The target was a transcription regulation protein from Bacillus.

Target sequence: MKKVLSDREKEVAVLIARGLKDVEIARELFISRRRVGELVASIKRKLEIHSRVQIGIAAYFLGLITFEFNFNHGNHEGVAMINS

Starting nanobody (VHH), numbered sequentially along the chain: QVQLQESGGGLVQPGGSLRLSCAASGFTISSYTMNWVRQAPEKGLEWVSAISFISGSTYYKDSVKGRFTVSRDNAKNTLYLQMNSLKPEDAAQYYCAKRDVTPFGNTLYRGQGTQVTVSS

All structures here, and every gain, loss or neutral effect, were computational estimates rather than measurements.

## Round 1: A50Q

The A50Q variant's predicted affinity for the target decreased. Ala50, in the binder's CDR2, had rested against target Phe30, whereas the glutamine variant could not be placed reliably. A longer, polar side chain probably fitted poorly beside that aromatic ring. The starting design remained the running best.

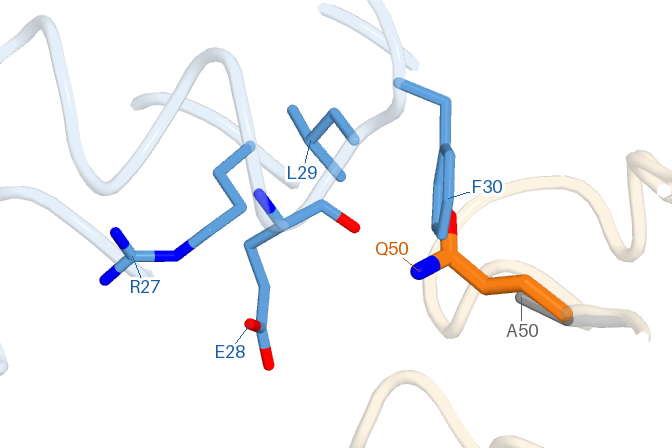
A50Q laid onto the earlier pose near target Leu29 and Phe30, with the old side chain gray, the new one orange and target residues blue. In every panel, a dashed line is a polar contact in that particular model; the description keeps to bonds found in a majority of the models.

## Round 2: T33R

Due to T33R, the modelled interaction was undermined, and the substitution was dropped. Thr33 in CDR1 had lain against target Glu28 and hydrogen-bonded to its backbone. Arginine gave no dependable binding geometry despite the nearby negative charge, suggesting that a short side chain mattered more here than charge pairing.

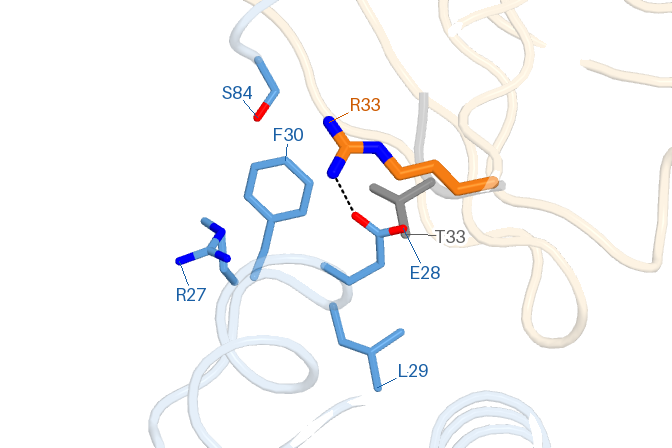
T33R with target Arg27, Glu28, Leu29 and Phe30.

## Round 3: R99D

Carrying R99D, the binder was predicted to bind like the running best. Arg99 in CDR3 had only grazed target Glu28. Aspartate put a like charge near that glutamate, while the pose shifted and binder Pro103 met target Gly19. These effects may have offset each other, and Arg99 stayed.

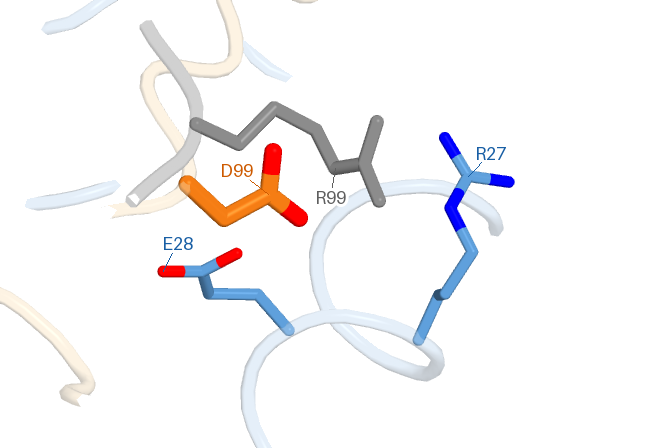
R99D with target Arg27 and Glu28.

## Round 4: Y32E

The binder with Y32E matched the running best in computed binding. Tyr32 in CDR1 had leaned on target Arg18. Glutamate formed a salt bridge there instead, but binder Thr33 lost its hydrogen bond to the target Glu28 backbone. The exchange appeared to be roughly even and was not kept.

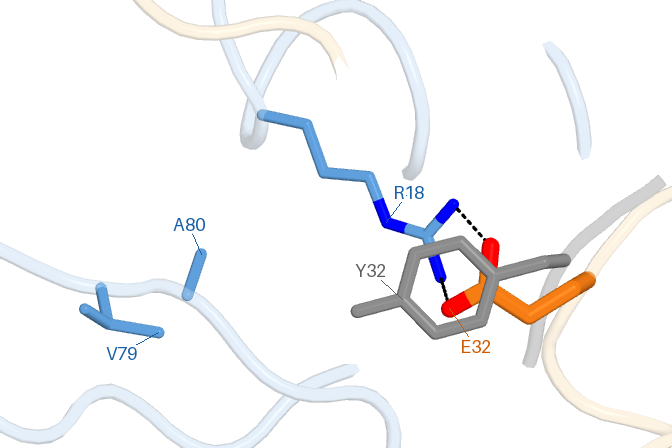
Y32E with target Arg18, Val79 and Ala80.

## Round 5: Y59D

The Y59D variant's expected affinity fell. Tyr59 in CDR2 had hydrogen-bonded to target Arg8 and the Leu29 backbone while contacting Phe30. The aspartate variant yielded no trustworthy pose and was set aside. Although its charge complemented Arg8, aspartate presumably lacked the reach and aromatic surface of tyrosine.

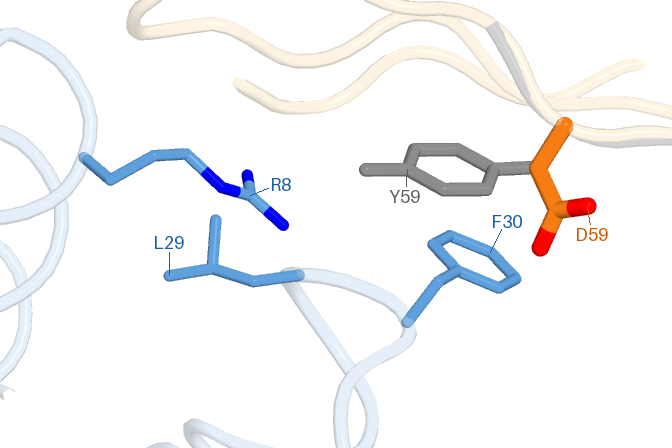
Y59D laid onto the earlier pose, with target Arg8, Leu29 and Phe30.

## Round 6: R99Y

R99Y left the predicted strength of the interaction undisturbed. Like arginine, tyrosine at this CDR3 position merely brushed target Glu28. The pose moved and binder Thr33 lost its hydrogen bond to the Glu28 backbone, at no evident net cost. The running best was unchanged.

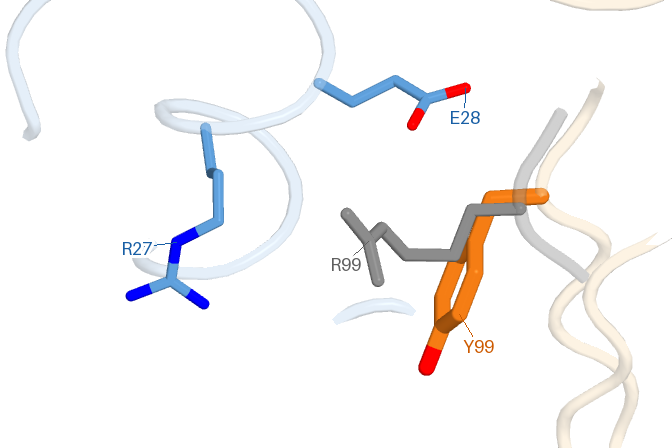
R99Y beside target Arg27 and Glu28.

## Round 7: V101Y

Carrying V101Y, the binder was predicted to bind far better than the running best. Val101 in CDR3 had touched only target Leu20. In a shifted pose, tyrosine spread across target Leu20, Glu24 and Glu28 and hydrogen-bonded to Glu28.

A broad ring with a polar tip plausibly suited this mixed surface, since it could cover the leucine and the glutamates' carbon chains while offering a hydrogen-bond donor. V101Y was carried forward into the new running best.

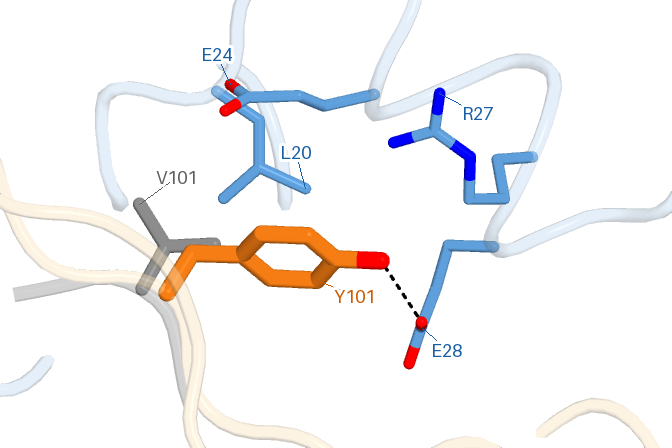
V101Y with target Leu20, Glu24, Arg27 and Glu28.

## Round 8: S55N

With S55N added, the binder underperformed the running best in modelled binding. Ser55 in CDR2 had contacted target Arg8 and hydrogen-bonded to target Glu11 through both backbone and side chain. Asparagine kept only the backbone bond. The short hydroxyl seemed better placed for that carboxylate than a longer amide, and serine stayed.

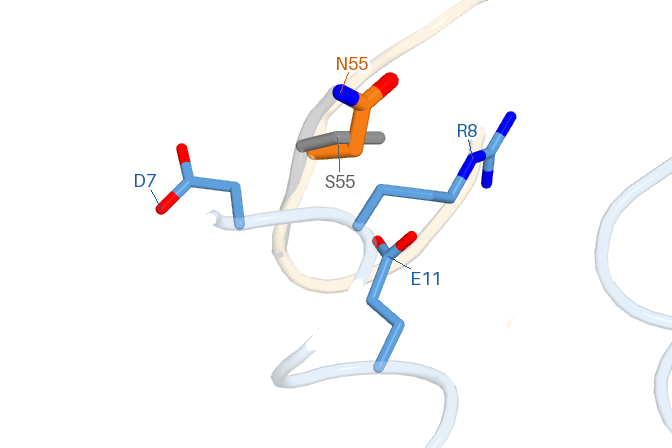
S55N with target Asp7, Arg8 and Glu11.

## Round 9: P103N

The P103N variant's computed affinity was maintained. Neither proline nor asparagine at this CDR3 position held a lasting contact with the target, which fitted the neutral result. The substitution was not adopted.

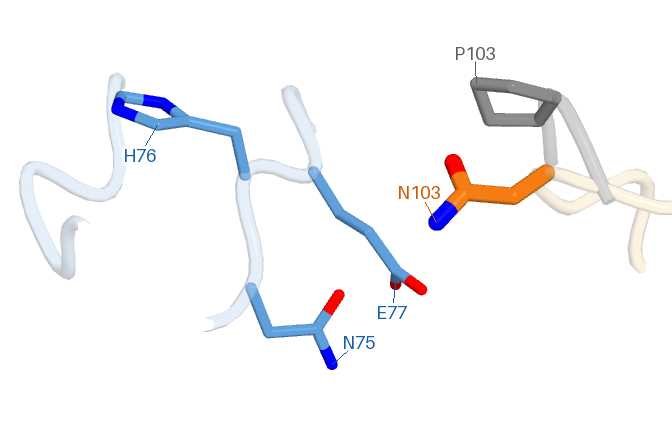
P103N with target Asn75, His76 and Glu77.

## Round 10: Y32F

After Y32F, the predicted interaction was about as strong as before. Phenylalanine in CDR1 lay against target Arg18 just as tyrosine had, implying that the ring made this contact and the hydroxyl was dispensable. The running best retained Tyr32.

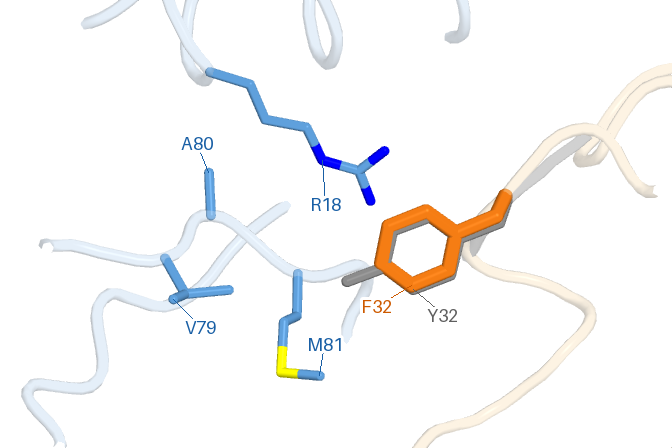
Y32F with target Arg18, Val79, Ala80 and Met81.

## Round 11: I54L

Carrying I54L, the binder was expected to bind worse than the running best. Ile54 in CDR2 had nestled against target Asp7, Lys10, Glu11 and Ile82, with its backbone hydrogen-bonded to Glu11. Leucine kept all but the Asp7 contact, and binder Tyr59 lost its hydrogen bond to the target Leu29 backbone. Because the two side chains are isomers, branching was the likely cause. Isoleucine was kept.

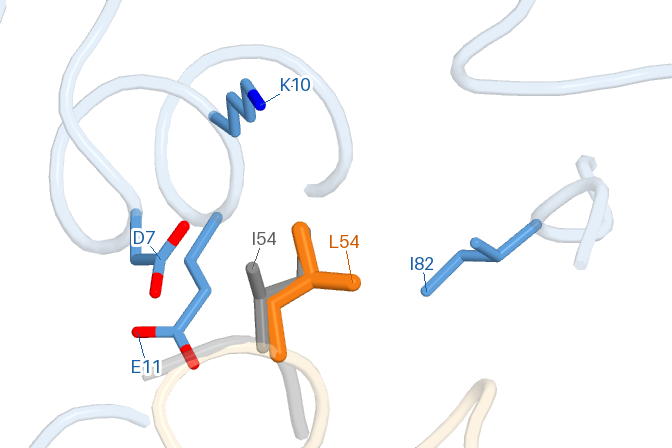
I54L with target Asp7, Lys10, Glu11 and Ile82.

## Round 12: Y101K

The binder bearing Y101K fell short of the running best in predicted binding. Lysine in CDR3 still touched target Leu20 and formed a salt bridge with Glu24, but gave up tyrosine's packing against Glu24 and Glu28 and its hydrogen bond to Glu28. Even on this acidic patch, coverage apparently outweighed an opposite charge. Tyr101 stayed.

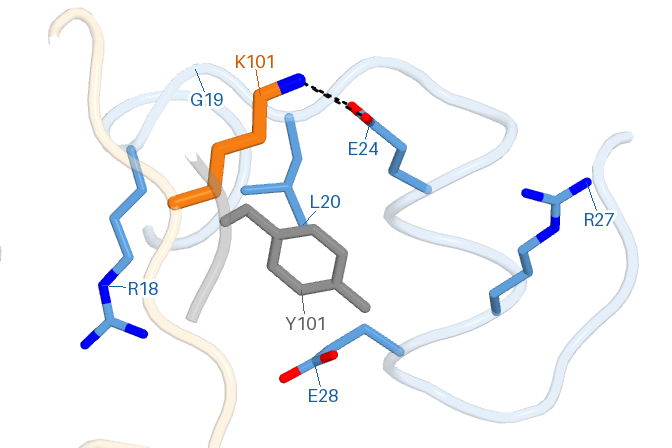
Y101K with target Leu20, Glu24 and Glu28.

## Round 13: F53I

The F53I variant's modelled affinity decreased. Phe53 in CDR2 had covered target Glu11, Val14, Leu15 and Ile82, with a backbone hydrogen bond to Glu11. Isoleucine lost that bond and the Val14 contact. Binder Ser52 also stopped bonding to Glu11, binder Ile54 left target Asp7, and binder Thr33 traded packing on target Glu28 for a hydrogen bond. The smaller, branched residue may have unseated the loop, and it was rejected.

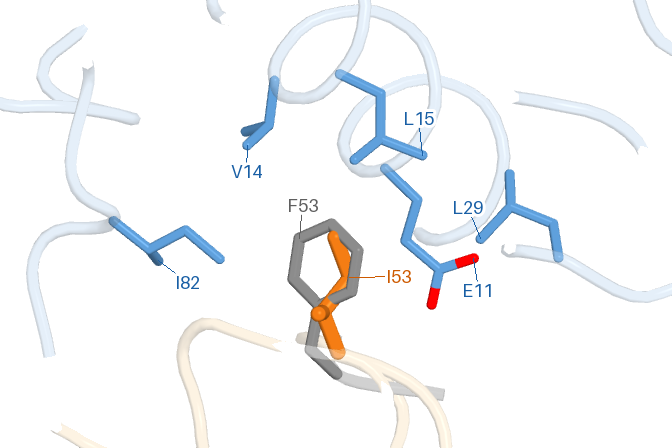
F53I with target Glu11, Val14, Leu15 and Ile82.

## Round 14: I54F

Due to I54F, the computed interaction was severely undermined. Phenylalanine in CDR2 kept the contacts with target Lys10 and Glu11 and reached Val14, but lost Asp7 and Ile82. Binder Phe53 lost its backbone hydrogen bond to Glu11, and binder Arg99 came near the like-charged target Arg27. The ring was probably the wrong shape for the space isoleucine had filled, and it was not kept.

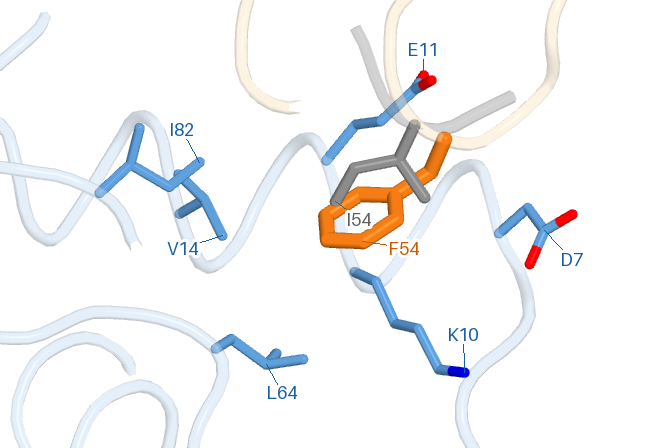
I54F with target Asp7, Lys10, Glu11, Val14 and Ile82.

## Round 15: T33R

Carrying T33R, this time alongside Tyr101, the binder was predicted to bind far worse than the running best. Thr33 had again been against target Glu28, bonded to its backbone, and arginine again left the complex without a reliable arrangement. This supported the inference that there was little room at this CDR1 position. Threonine stayed.

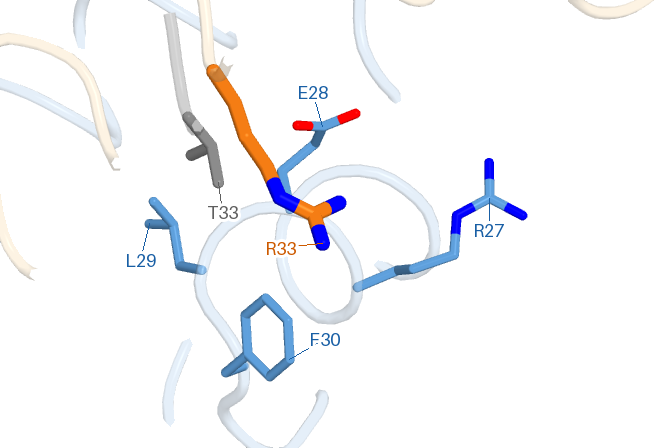
T33R beside target Arg27, Glu28, Leu29 and Phe30.

## Round 16: F53W

The binder with F53W trailed the running best by a wide margin in predicted binding. Phe53 had fitted against target Glu11, Val14, Leu15 and Ile82, but no credible pose emerged with tryptophan, which may have been too bulky. Together with F53I, this suggested a site closely matched to phenylalanine, which was retained.

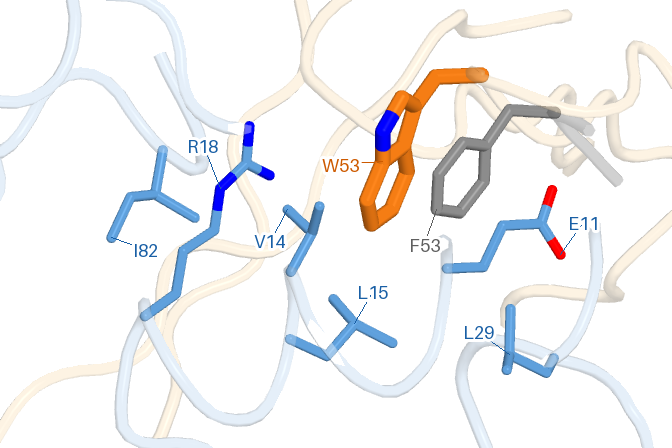
F53W with target Glu11, Val14, Leu15 and Ile82.

## Round 17: T28S

The T28S variant's predicted affinity increased. Binder Thr28 in CDR1 had only skimmed target Ser84, and serine, smaller by a methyl group, made no persistent target contact. The contacts did not explain the gain. T28S joined V101Y in the running best.

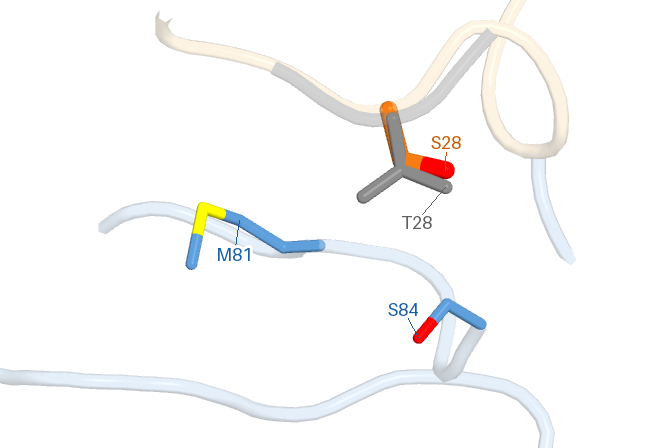
T28S with target Met81 and Ser84.

## Round 18: S52T

Due to S52T, the modelled interaction was reinforced. Threonine in CDR2 preserved serine's hydrogen bond to target Glu11 and added packing against target Leu29, although binder Tyr59 lost its bond to the Leu29 backbone. The extra methyl group likely supplied a hydrophobic contact without displacing the hydroxyl. S52T was carried forward.

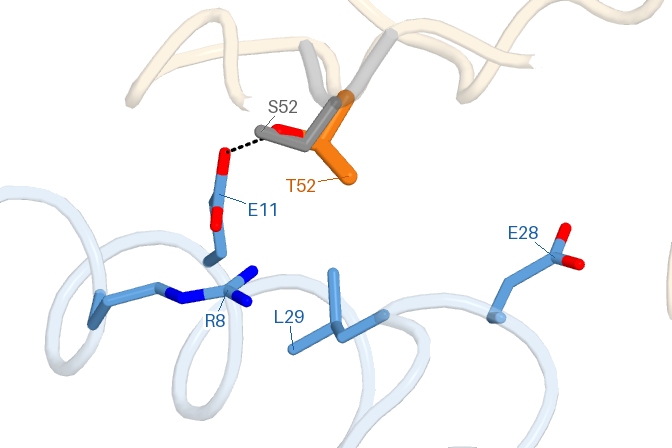
S52T with target Arg8, Glu11, Glu28 and Leu29.

## Round 19: R99Y

Carrying R99Y on this updated background, the binder was expected to bind like the running best. Arg99 in CDR3 had made glancing contact with target Arg27 and Glu28, and tyrosine only grazed Glu28. The position again looked peripheral, and arginine stayed.

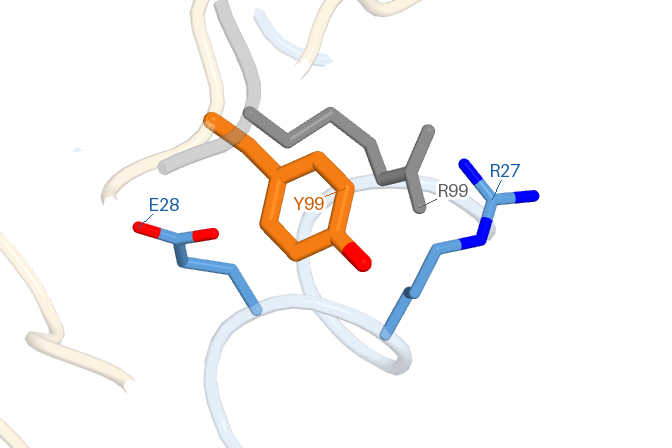
R99Y near target Arg27 and Glu28.

## The overall best design

The best design carried T28S+S52T+V101Y. It was predicted to bind far better than the starting nanobody, and its interface was modelled with confidence.

Final sequence: QVQLQESGGGLVQPGGSLRLSCAASGFSISSYTMNWVRQAPEKGLEWVSAITFISGSTYYKDSVKGRFTVSRDNAKNTLYLQMNSLKPEDAAQYYCAKRDYTPFGNTLYRGQGTQVTVSS

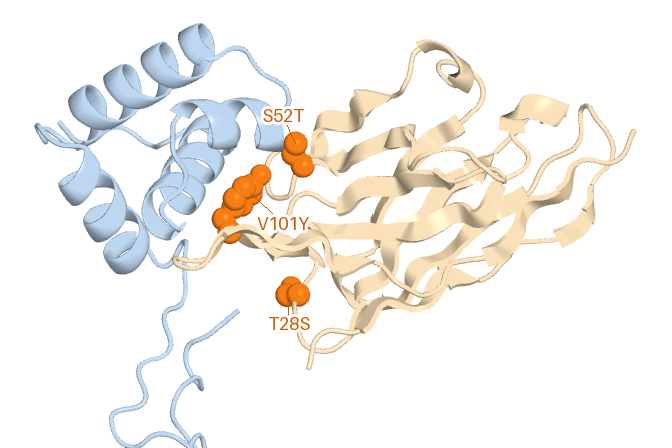
The whole final complex, with the target pale blue, the binder pale orange and the side chains of T28S+S52T+V101Y as orange spheres.

## What the predictions favored

The predictions favored a CDR2 fitted closely around Glu11, on a target helix. Binder Thr52 and Ser55 offered it small hydroxyl side chains, while the backbones of Phe53, Ile54 and Ser55 added hydrogen bonds. Threonine at 52 also reached target Leu29. Hydrophobic shape appeared to matter, with phenylalanine preferred at 53 against target Val14 and Leu15, and isoleucine at 54 against target Asp7 and Lys10.

The largest predicted gain came from tyrosine at binder position 101, spanning target Leu20, Glu24 and Glu28. Binder Trp47, the small Ala50 and the aromatic Tyr59 met target Phe30, and the compact Thr33 bonded to the target Glu28 backbone. Binder position 32 accepted tyrosine, phenylalanine or glutamate opposite target Arg18, and positions 99 and 103 tolerated the substitutions tried. Serine was preferred at binder position 28 for no clear structural reason.

The predictions disfavored longer side chains at binder positions 33, 50 and 55, and reshaped hydrophobic ones at 53 and 54. They also disfavored giving up a well-fitted residue for a complementary charge, as in T33R, Y59D and Y101K.